# Designing a minibinder against odorant binding protein 17

The target was odorant binding protein 17 from Polyphaga: MKFLVVAACVLLTVQALTDEQREKLKEHSTACAKSTGVDPEAIANAKKGTFSDDEKFKDYLFCVSKKIGFQNEAGEIQKDVVKQKATVALKDEKLVDEIIKKCAVVKDTPQNTAFEVAKCYYENNAKHSSLV

The starting binder was: SEEERRAIEGQLRLPAKLAIEEIRELKREGERKEAREFYEFVRSQFLMVAGMVDEDLRKIIDRLIEKLKREVSQ

In silico complex, binder last:
């Protein structure tokens, strides 16, 4: 019976990590929406898979990306952090590795990098969960 | 947050303590193969969480796994 107790404690820990990450993302989203002036509709549409080509929306994504540690100020992708947080969200390390390999590609600007990585992540996971 | 980190740390220390107790009981019963198999199970569970946490929490998990390894190896 003690291995069942250990497994249960681990599952509760995984749930707590998932809840913490979700709460922090909400805080960062709110702060970044305020600082960039992005239309809240653009954020809502991105959660449904419609990624606006609006510059304020790209600025918003880069802002969130920096706060969660996905990109540094220079726009470089922090793959260790992406893997850690995507594994919490997807609970499938093999899928996360495949998504990083396909999607973690630097583009011409930090804003375009944030946009294309977020879109690629959405398109390449079966749950269509937002990474940012 | 530091509060969340402390909570997660506590959530790991309790099952580690219980796992050590189980390993000791299995050894007292002469079930050393079963104690080793239980250790491997617990280690696998802790490593799953280690993939989801920062370096500071990962060091704590590694320390807990090392305590379990020492217990099963005695």
């Amino acid at each position: 019976m003690k291995f069942l107790v250990v497994a249960a404690c681990v599952l509760l820990t995984v749930q707590a990590l998932t809840d913490e990450q979700r709460e922090k993302l909400k805080e960062h989203s709110t702060a970044c929406a305020k600082s960039t002036g992005v239309d809240p509709e653009a954020i809502a549409n991105a959660k449904k898979g419609t990624f606006s080509d609006d510059e304020k929306f790209k600025d918003y994504l880069f802002c969130v990306s920096k706060k969660i540690g996905f990109q540094n100020e220079a726009g470089e992708i922090q793959k260790d952090v992406v893997k850690q947080k995507a594994t919490v969200a997807l609970k499938d390390e093999k899928l996360v590795d495949e998504i990083i390999k396909k999607c973690a590609v630097v583009k011409d600007t930090p804003q375009n990098t944030a946009f294309e990585v977020a879109k690629c992540y959405y398109e390449n996971n079966a749950k269509h969960s937002s990474l940012v | 947050s530091e509060e969340e980190r402390r909570a997660i740390e506590g959530q790991l220390r309790l099952p580690a303590k219980l796992a050590i107790e189980e390993i000791r009981e299995l050894k007292r019963e002469g079930e050393r193969k079963e104690a080793r198999e239980f250790y491997e199970f617990v280690r696998s569970q802790f490593l799953m969480v280690a993939g989801m946490v920062d370096e500071d929490l990962r060091k704590i998990i590694d320390r807990l796994i090392e305590k379990l390894k020492r217990e099963v190896s005695q």

All structures and effects described here were computed, and none was measured by experiment.

## Step 1

The binder's alanine 16 went to methionine, leucine 18 to glutamate and glycine 51 to proline. Ala16 had no lasting contact, while Leu18 and Gly51 grazed target Val5 and Gln84, respectively. Predicted binding went down sharply. The variant could not be placed reliably, so no single edit could be blamed.

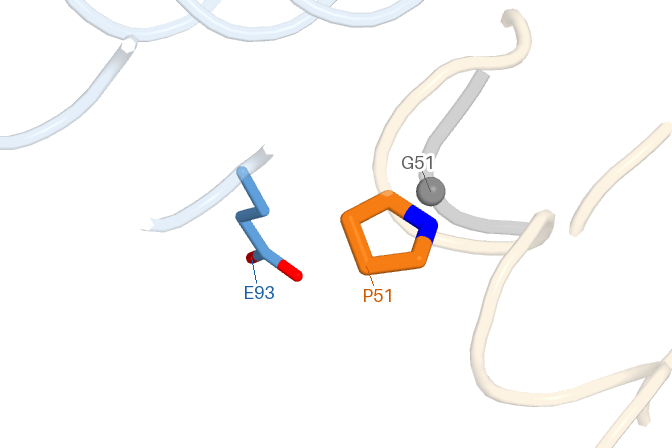
Glycine 51 to proline near target Glu93, overlaid on the earlier pose, with the old residue gray, the new one orange and the target blue. Only one of the repeated predictions is pictured each time, with dashes for its possible hydrogen bonds; the text follows the consensus of the predictions, so the two can differ.

## Step 2

Serine 1 went to asparagine, isoleucine 8 to phenylalanine and phenylalanine 46 to isoleucine. Ser1 had brushed target Lys24, Ile8 had rested on Leu17, and Phe46 on Val10. The complex was predicted to be looser, and its geometry was uncertain. Both hydrophobic swaps changed shape, perhaps spoiling the fit.

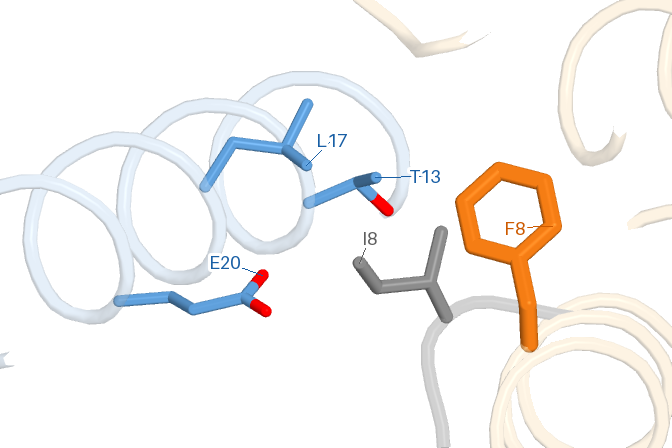
Isoleucine 8 to phenylalanine, overlaid near target Thr13, Leu17 and Glu20.

## Step 3

Proline 15 went to isoleucine, glutamine 45 to tyrosine and methionine 48 to leucine. Pro15 had lain against target Cys9 and Gln45 against Val10, while Met48 skimmed Val10 and Val14. The modelled hold became much looser. No dependable arrangement emerged, though the larger residues at 15 and 45 may have crowded the target helix.

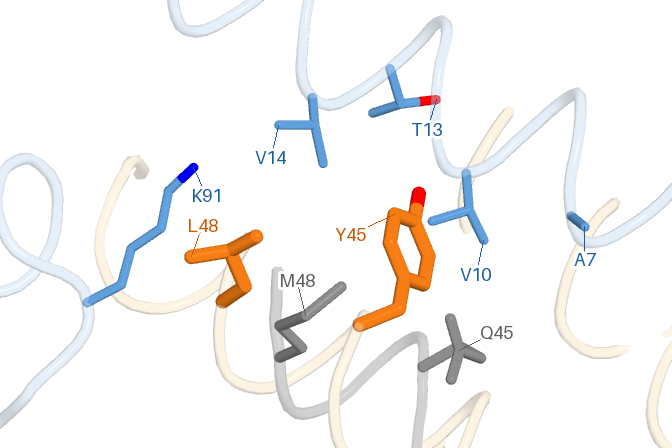
Glutamine 45 to tyrosine and methionine 48 to leucine, with target Ala7, Val10, Thr13, Val14 and Lys91.

## Step 4

Leucine 12 went to isoleucine and methionine 52 to lysine. Leu12 had only grazed target Thr13, whereas Met52 nestled among Val14, Leu17, Thr87 and Val88. The pair was a large predicted loss for binding. The docking was unresolved, but burying a charge in that mostly nonpolar patch would plausibly be costly.

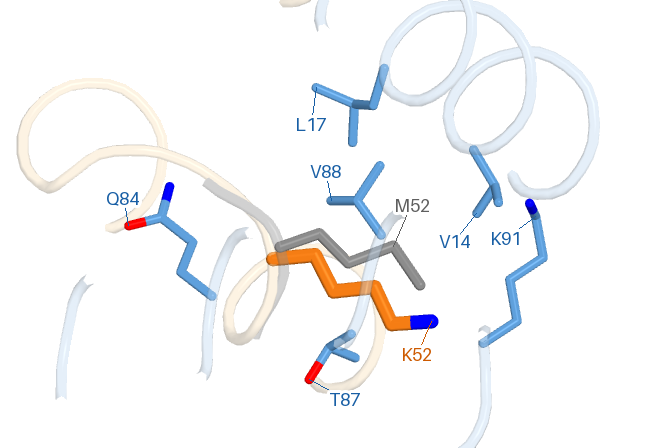
Methionine 52 to lysine, overlaid among target Val14, Leu17, Thr87 and Val88.

## Step 5

Serine 1 went to aspartate and glutamine 11 to tyrosine. Ser1 had lightly touched target Lys24, and Gln11 had skirted Cys9, Leu12, Thr13 and Ala16. The edits badly impaired predicted binding and left the binder's position unclear. Those light contacts offered no explanation.

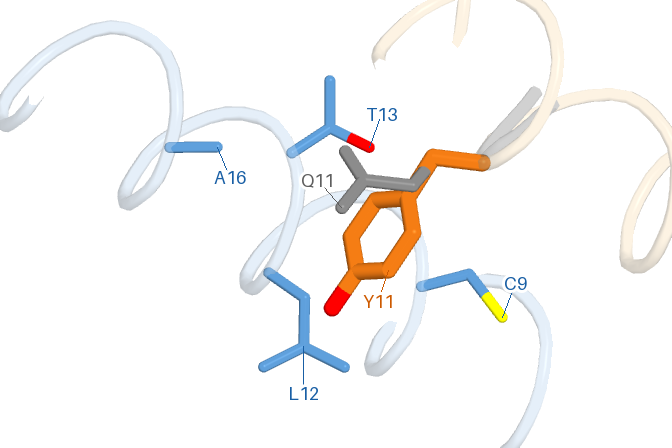
Glutamine 11 to tyrosine, overlaid beside target Cys9, Leu12, Thr13 and Ala16.

## Step 6

Glutamate 21 went to lysine and glutamine 45 to phenylalanine. Glu21 had no regular partner, and Gln45 had leaned on target Val10. Computed binding fell steeply, with no trustworthy pose. This was another setback involving a ring at 45, although the charge reversal could equally have been responsible.

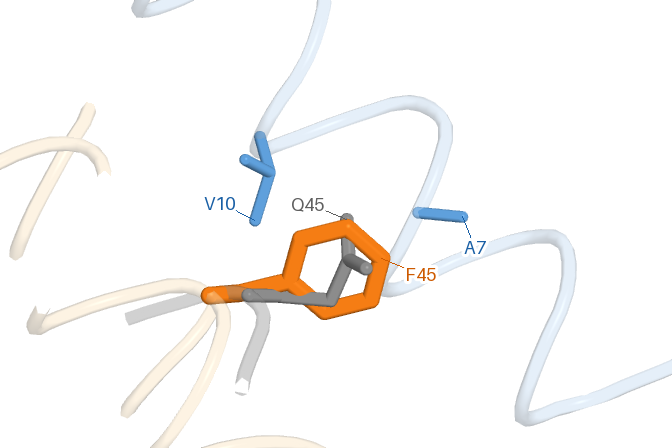
Glutamine 45 to phenylalanine, with target Ala7 and Val10.

## Step 7

Methionine 52 went to glutamine and aspartate 54 to asparagine. Met52 had filled the target patch around Val14 and Val88, and Asp54 had brushed Gln84. The complex was likely looser than with the working design. Its structure was uncertain, but the result suggested that even an uncharged polar group suited that patch poorly.

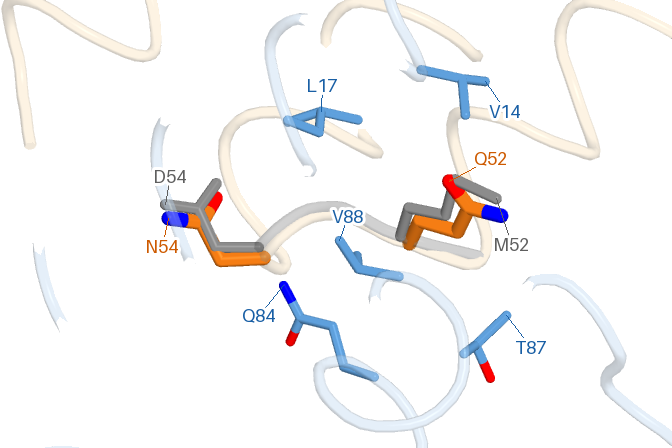
Methionine 52 to glutamine and aspartate 54 to asparagine, overlaid near target Val14, Leu17, Gln84, Thr87 and Val88.

## Step 8

Leucine 18 went to glutamate and lysine 59 to arginine. Leu18 had just reached target Val5, and Lys59 had no persistent contact. The predicted hold was tighter, and both edits entered the working design.

Glu18 formed a salt bridge with target Lys2, and binder Met52 picked up packing against target Lys91. Arg59 still had no partner, making the new charge pair the likelier cause, though it was not tested alone. Glu18 had also been present in step 1, so that loss probably depended on its companions.

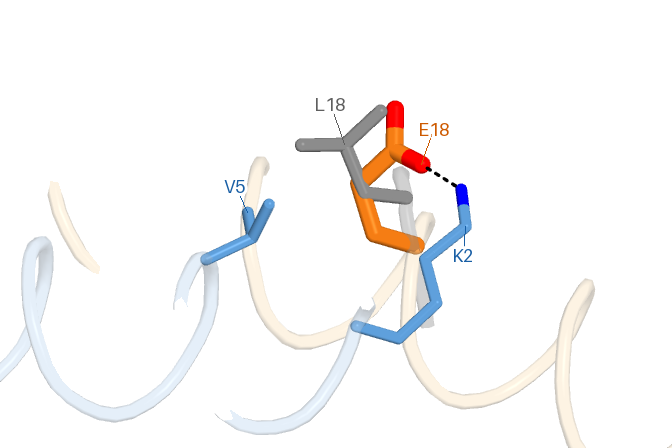
Leucine 18 to glutamate, with target Lys2 and Val5.

## Step 9

Glutamate 22 went to leucine and valine 42 to methionine. Glu22 had lain against target Lys2, and Val42 against Val6. Together they were a heavy loss for predicted binding, and the binder found no settled position. Removing an acid beside the lysine, or lengthening a snug side chain, could each have hurt.

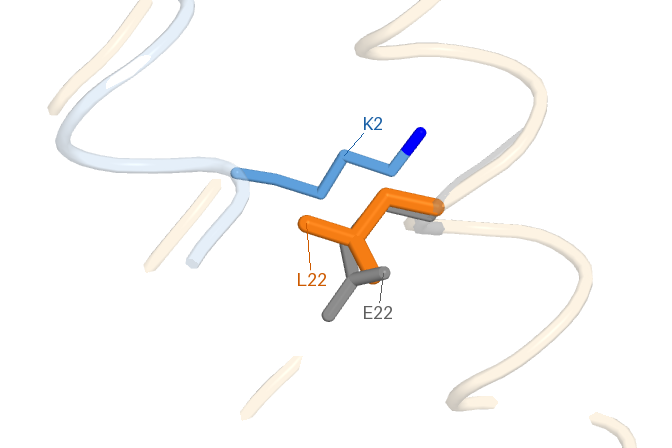
Glutamate 22 to leucine, overlaid beside target Lys2.

## Step 10

Leucine 12 and glycine 51 both went to asparagine. Leu12 had skimmed target Thr13, and Gly51 had marginal contacts with Lys83, Gln84, Thr87 and Glu93. The edits greatly weakened modelled binding. No reliable contacts remained to explain this, although asparagine tends to be unfavorable within helices, where both residues sat.

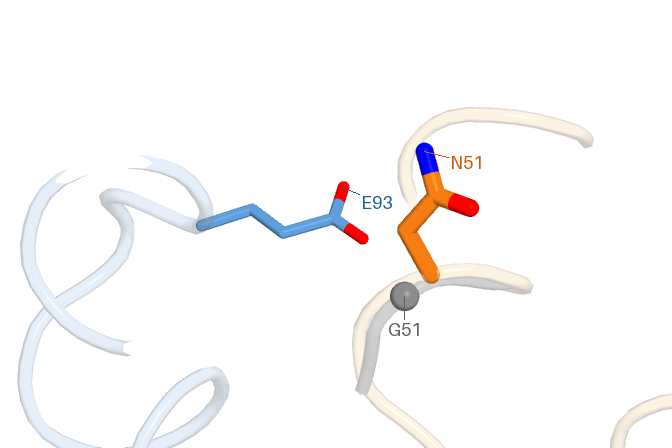
Glycine 51 to asparagine, with target Glu93.

## Step 11

Glutamate 4 went to tyrosine and valine 53 to arginine. Glu4 had pressed against the like-charged target Glu20, while Val53, in the loop after the binder's second helix, touched Leu17. Predicted binding dropped a long way, and the pose became doubtful. Any relief of repulsion may have been outweighed by putting a long, charged side chain against the leucine.

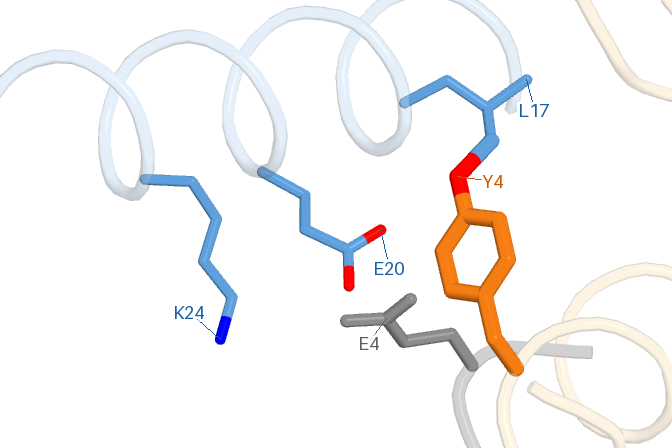
Glutamate 4 to tyrosine, with target Leu17, Glu20 and Lys24.

## Step 12

Alanine 7 went to glutamate, glycine 51 to proline and aspartate 54 to asparagine. Ala7 had no stable contact, Gly51 had hovered by target Lys83, Gln84, Thr87 and Glu93, and Asp54 had grazed Gln84. The complex was predicted to be tighter, and all three edits were kept.

Pro51, near the end of the second helix, packed against target Thr87 and Glu93, and binder Gln11 gained a hydrogen bond to target Thr13. Glu7 made no lasting contact, and Asn54 still only grazed Gln84. The proline ring probably supplied surface that glycine lacked, though its part was not isolated. Both Pro51 and Asn54 had appeared in earlier losses, so their setting seemed to matter.

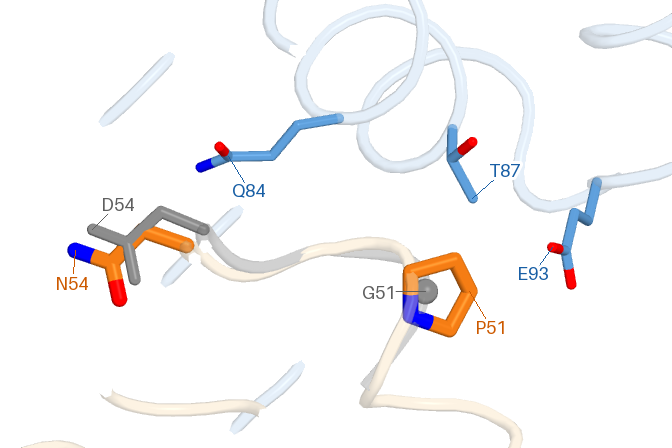
Glycine 51 to proline and aspartate 54 to asparagine, with target Gln84, Thr87 and Glu93.

## Step 13

Glutamate 4 went to glutamine, phenylalanine 38 to methionine and glutamine 45 to phenylalanine. Glu4 had abutted target Glu20, Phe38 had covered Lys2 and Phe3, and Gln45 had met Val6 and Val10. The computed hold was far looser, with no convincing placement. Losing the aromatic contact at 38 and adding bulk at 45 were both plausible causes.

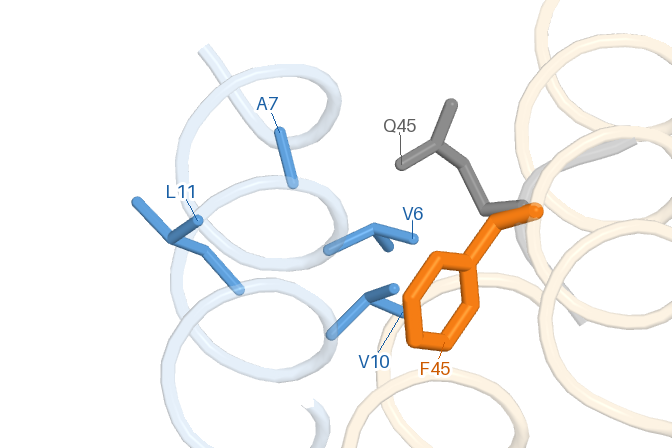
Glutamine 45 to phenylalanine, overlaid near target Val6, Ala7, Val10 and Leu11.

## Step 14

Methionine 52 went to tyrosine and valine 53 to isoleucine. Met52 had contacted target Val14, Thr87, Val88 and Lys91, and Val53 had contacted Leu17. This was a major predicted loss for binding. The geometry was unreliable, but a rigid ring with a polar tip may have fitted poorly where flexible, nonpolar methionine had sat.

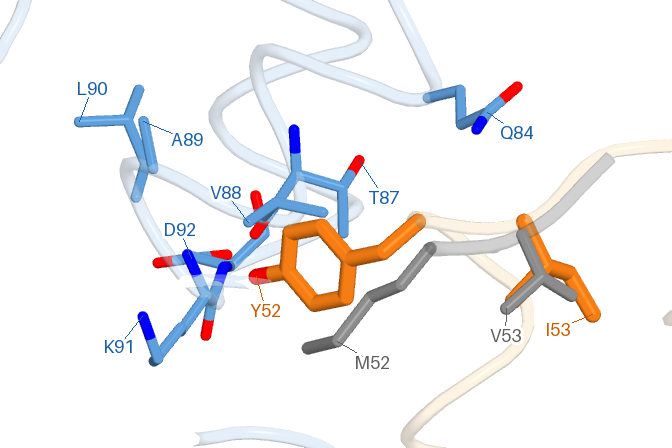
Methionine 52 to tyrosine and valine 53 to isoleucine, overlaid near target Gln84 and Thr87 through Asp92.

## Step 15

Glutamine 45 went to phenylalanine and proline 51 to glutamate. Gln45 had rested on target Val6 and Val10, and Pro51 on Thr87 and Glu93. The edits severely impaired predicted binding and left the docking ambiguous. Besides the recurring ring at 45, an acid replacing the proline could have been repelled by target Glu93.

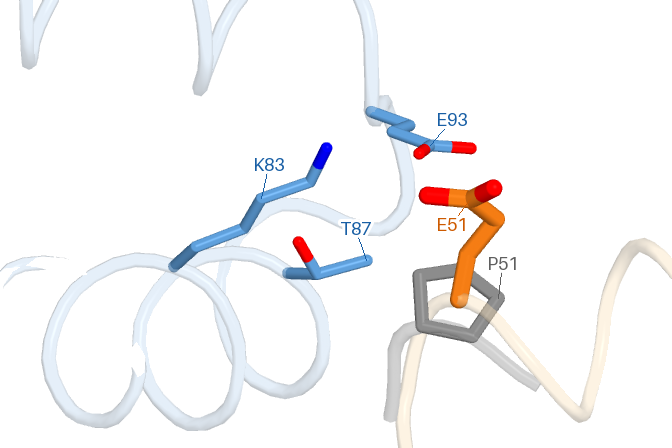
Proline 51 to glutamate, overlaid near target Lys83, Thr87 and Glu93.

## Step 16

Phenylalanine 46 went to asparagine and methionine 48 to lysine. Phe46 had packed against target Val10, and Met48 had lightly met Val10 and Val14. Modelled binding went down markedly, without a credible pose. Both edits offered polar groups to valines, probably giving up hydrophobic contact for nothing in return.

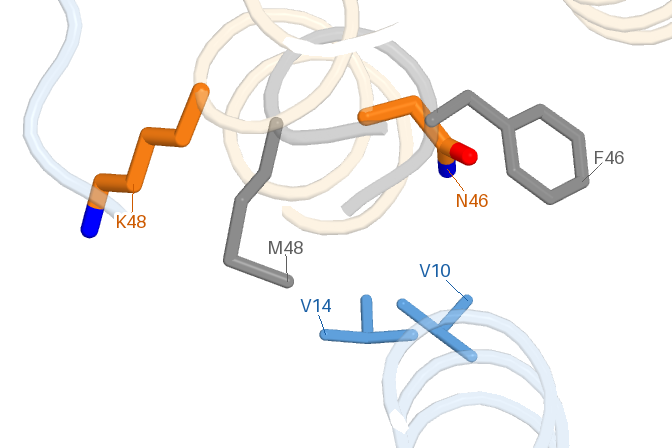
Phenylalanine 46 to asparagine and methionine 48 to lysine, overlaid near target Val10 and Val14.

## Step 17

Glutamate 4 went to leucine and proline 15 to alanine. Glu4 had still faced the negative charge of target Glu20, and Pro15 had sat on Val6 and Cys9. The complex was likely tighter, and both edits joined the working design.

Leu4 packed against target Ala16 and Glu20 without the repulsion, while Ala15 kept the proline's contacts. Along the binder's first helix, Ser1 gained a backbone hydrogen bond to target Glu20, Leu14 reached target Cys9, and Glu21 formed a salt bridge with target Lys2. Binder Gln45 lost its contact with target Val6.

Removing a mid-helix proline may have let the helix lie better along the target. The two contributions could not be separated, and variants with tyrosine or glutamine at 4 had shown that losing the charge did not guarantee a gain.

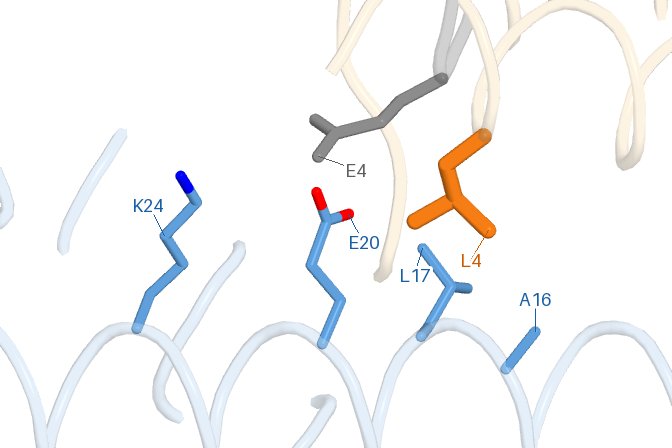
Glutamate 4 to leucine, with target Ala16, Leu17, Glu20 and Lys24.

## Step 18

Isoleucine 8 went to lysine and leucine 14 to alanine. Ile8 had lain across target Thr13 and Leu17, and Leu14 against Cys9. The expected hold loosened greatly, and the binder could not be positioned with confidence. Adding a charge at one nonpolar contact and trimming another probably undermined the first helix's packing.

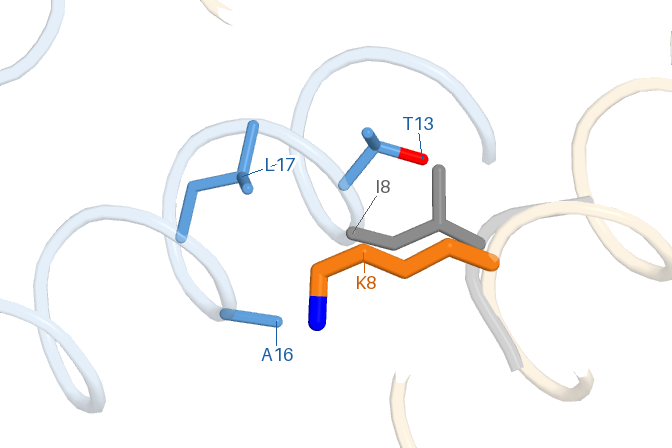
Isoleucine 8 to lysine, overlaid near target Thr13, Ala16 and Leu17.

## Step 19

Glutamate 21 went to arginine and proline 51 to serine. Glu21 had paired with target Lys2, and Pro51 had pressed on Thr87 and Glu93. The edits were a predicted loss for binding.

Arg21 had no steady partner, and binder Glu18 also lost its salt bridge to target Lys2, although binder Glu34 gained one. Ser51 merely brushed the target, much as glycine had. Weaker charge pairing and lost packing could both have contributed.

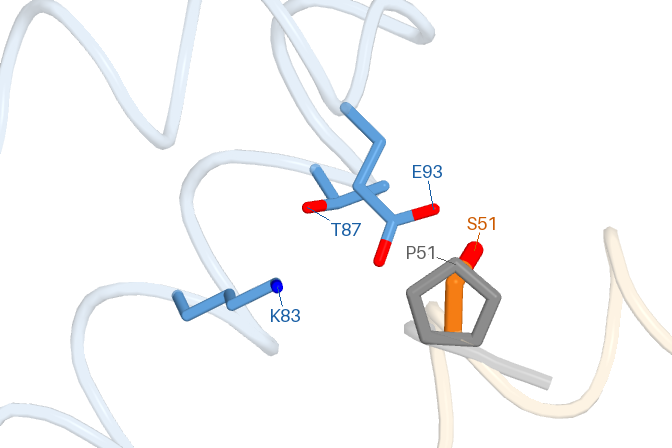
Proline 51 to serine, with target Lys83, Thr87 and Glu93.

## What the target wants from a binder

The best design came from step 17 and was predicted to bind far better than the start, with a confidently modelled interface. It carried Leu4, Glu7, Ala15, Glu18, Pro51, Asn54 and Arg59.

Its sequence was: SEELRREIEGQLRLAAKEAIEEIRELKREGERKEAREFYEFVRSQFLMVAPMVNEDLRRIIDRLIEKLKREVSQ

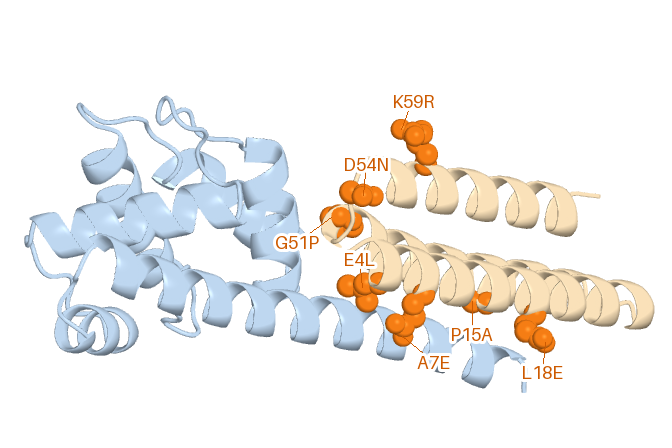
The whole final complex, with the target pale blue, the binder pale orange and side chains differing from the start as orange spheres.

The predictions favored two binder helices laid along the target's hydrophobic N-terminal helix. On the first, nonpolar Leu4, Ile8, Leu14 and small Ala15 covered the target from Val6 to Glu20, with hydrogen bonds from Ser1 and Gln11. On the second, Phe38, Phe41, Val42, Gln45 and Phe46 enclosed target Phe3, Val6 and Val10. Acidic binder residues at 18, 21 and 22 suited target Lys2. Compact Pro51 suited target Thr87 and Glu93, flexible Met52 the patch around Val14 and Val88, and Val53 the target's Leu17.

They disfavored aromatic rings at binder position 45, polar or bulky replacements for Met52, positive charge at 21, acids facing target Glu20 or Glu93, and polar groups at the hydrophobic contacts of 8, 46 and 53. Every step combined edits, so these preferences remained inferences.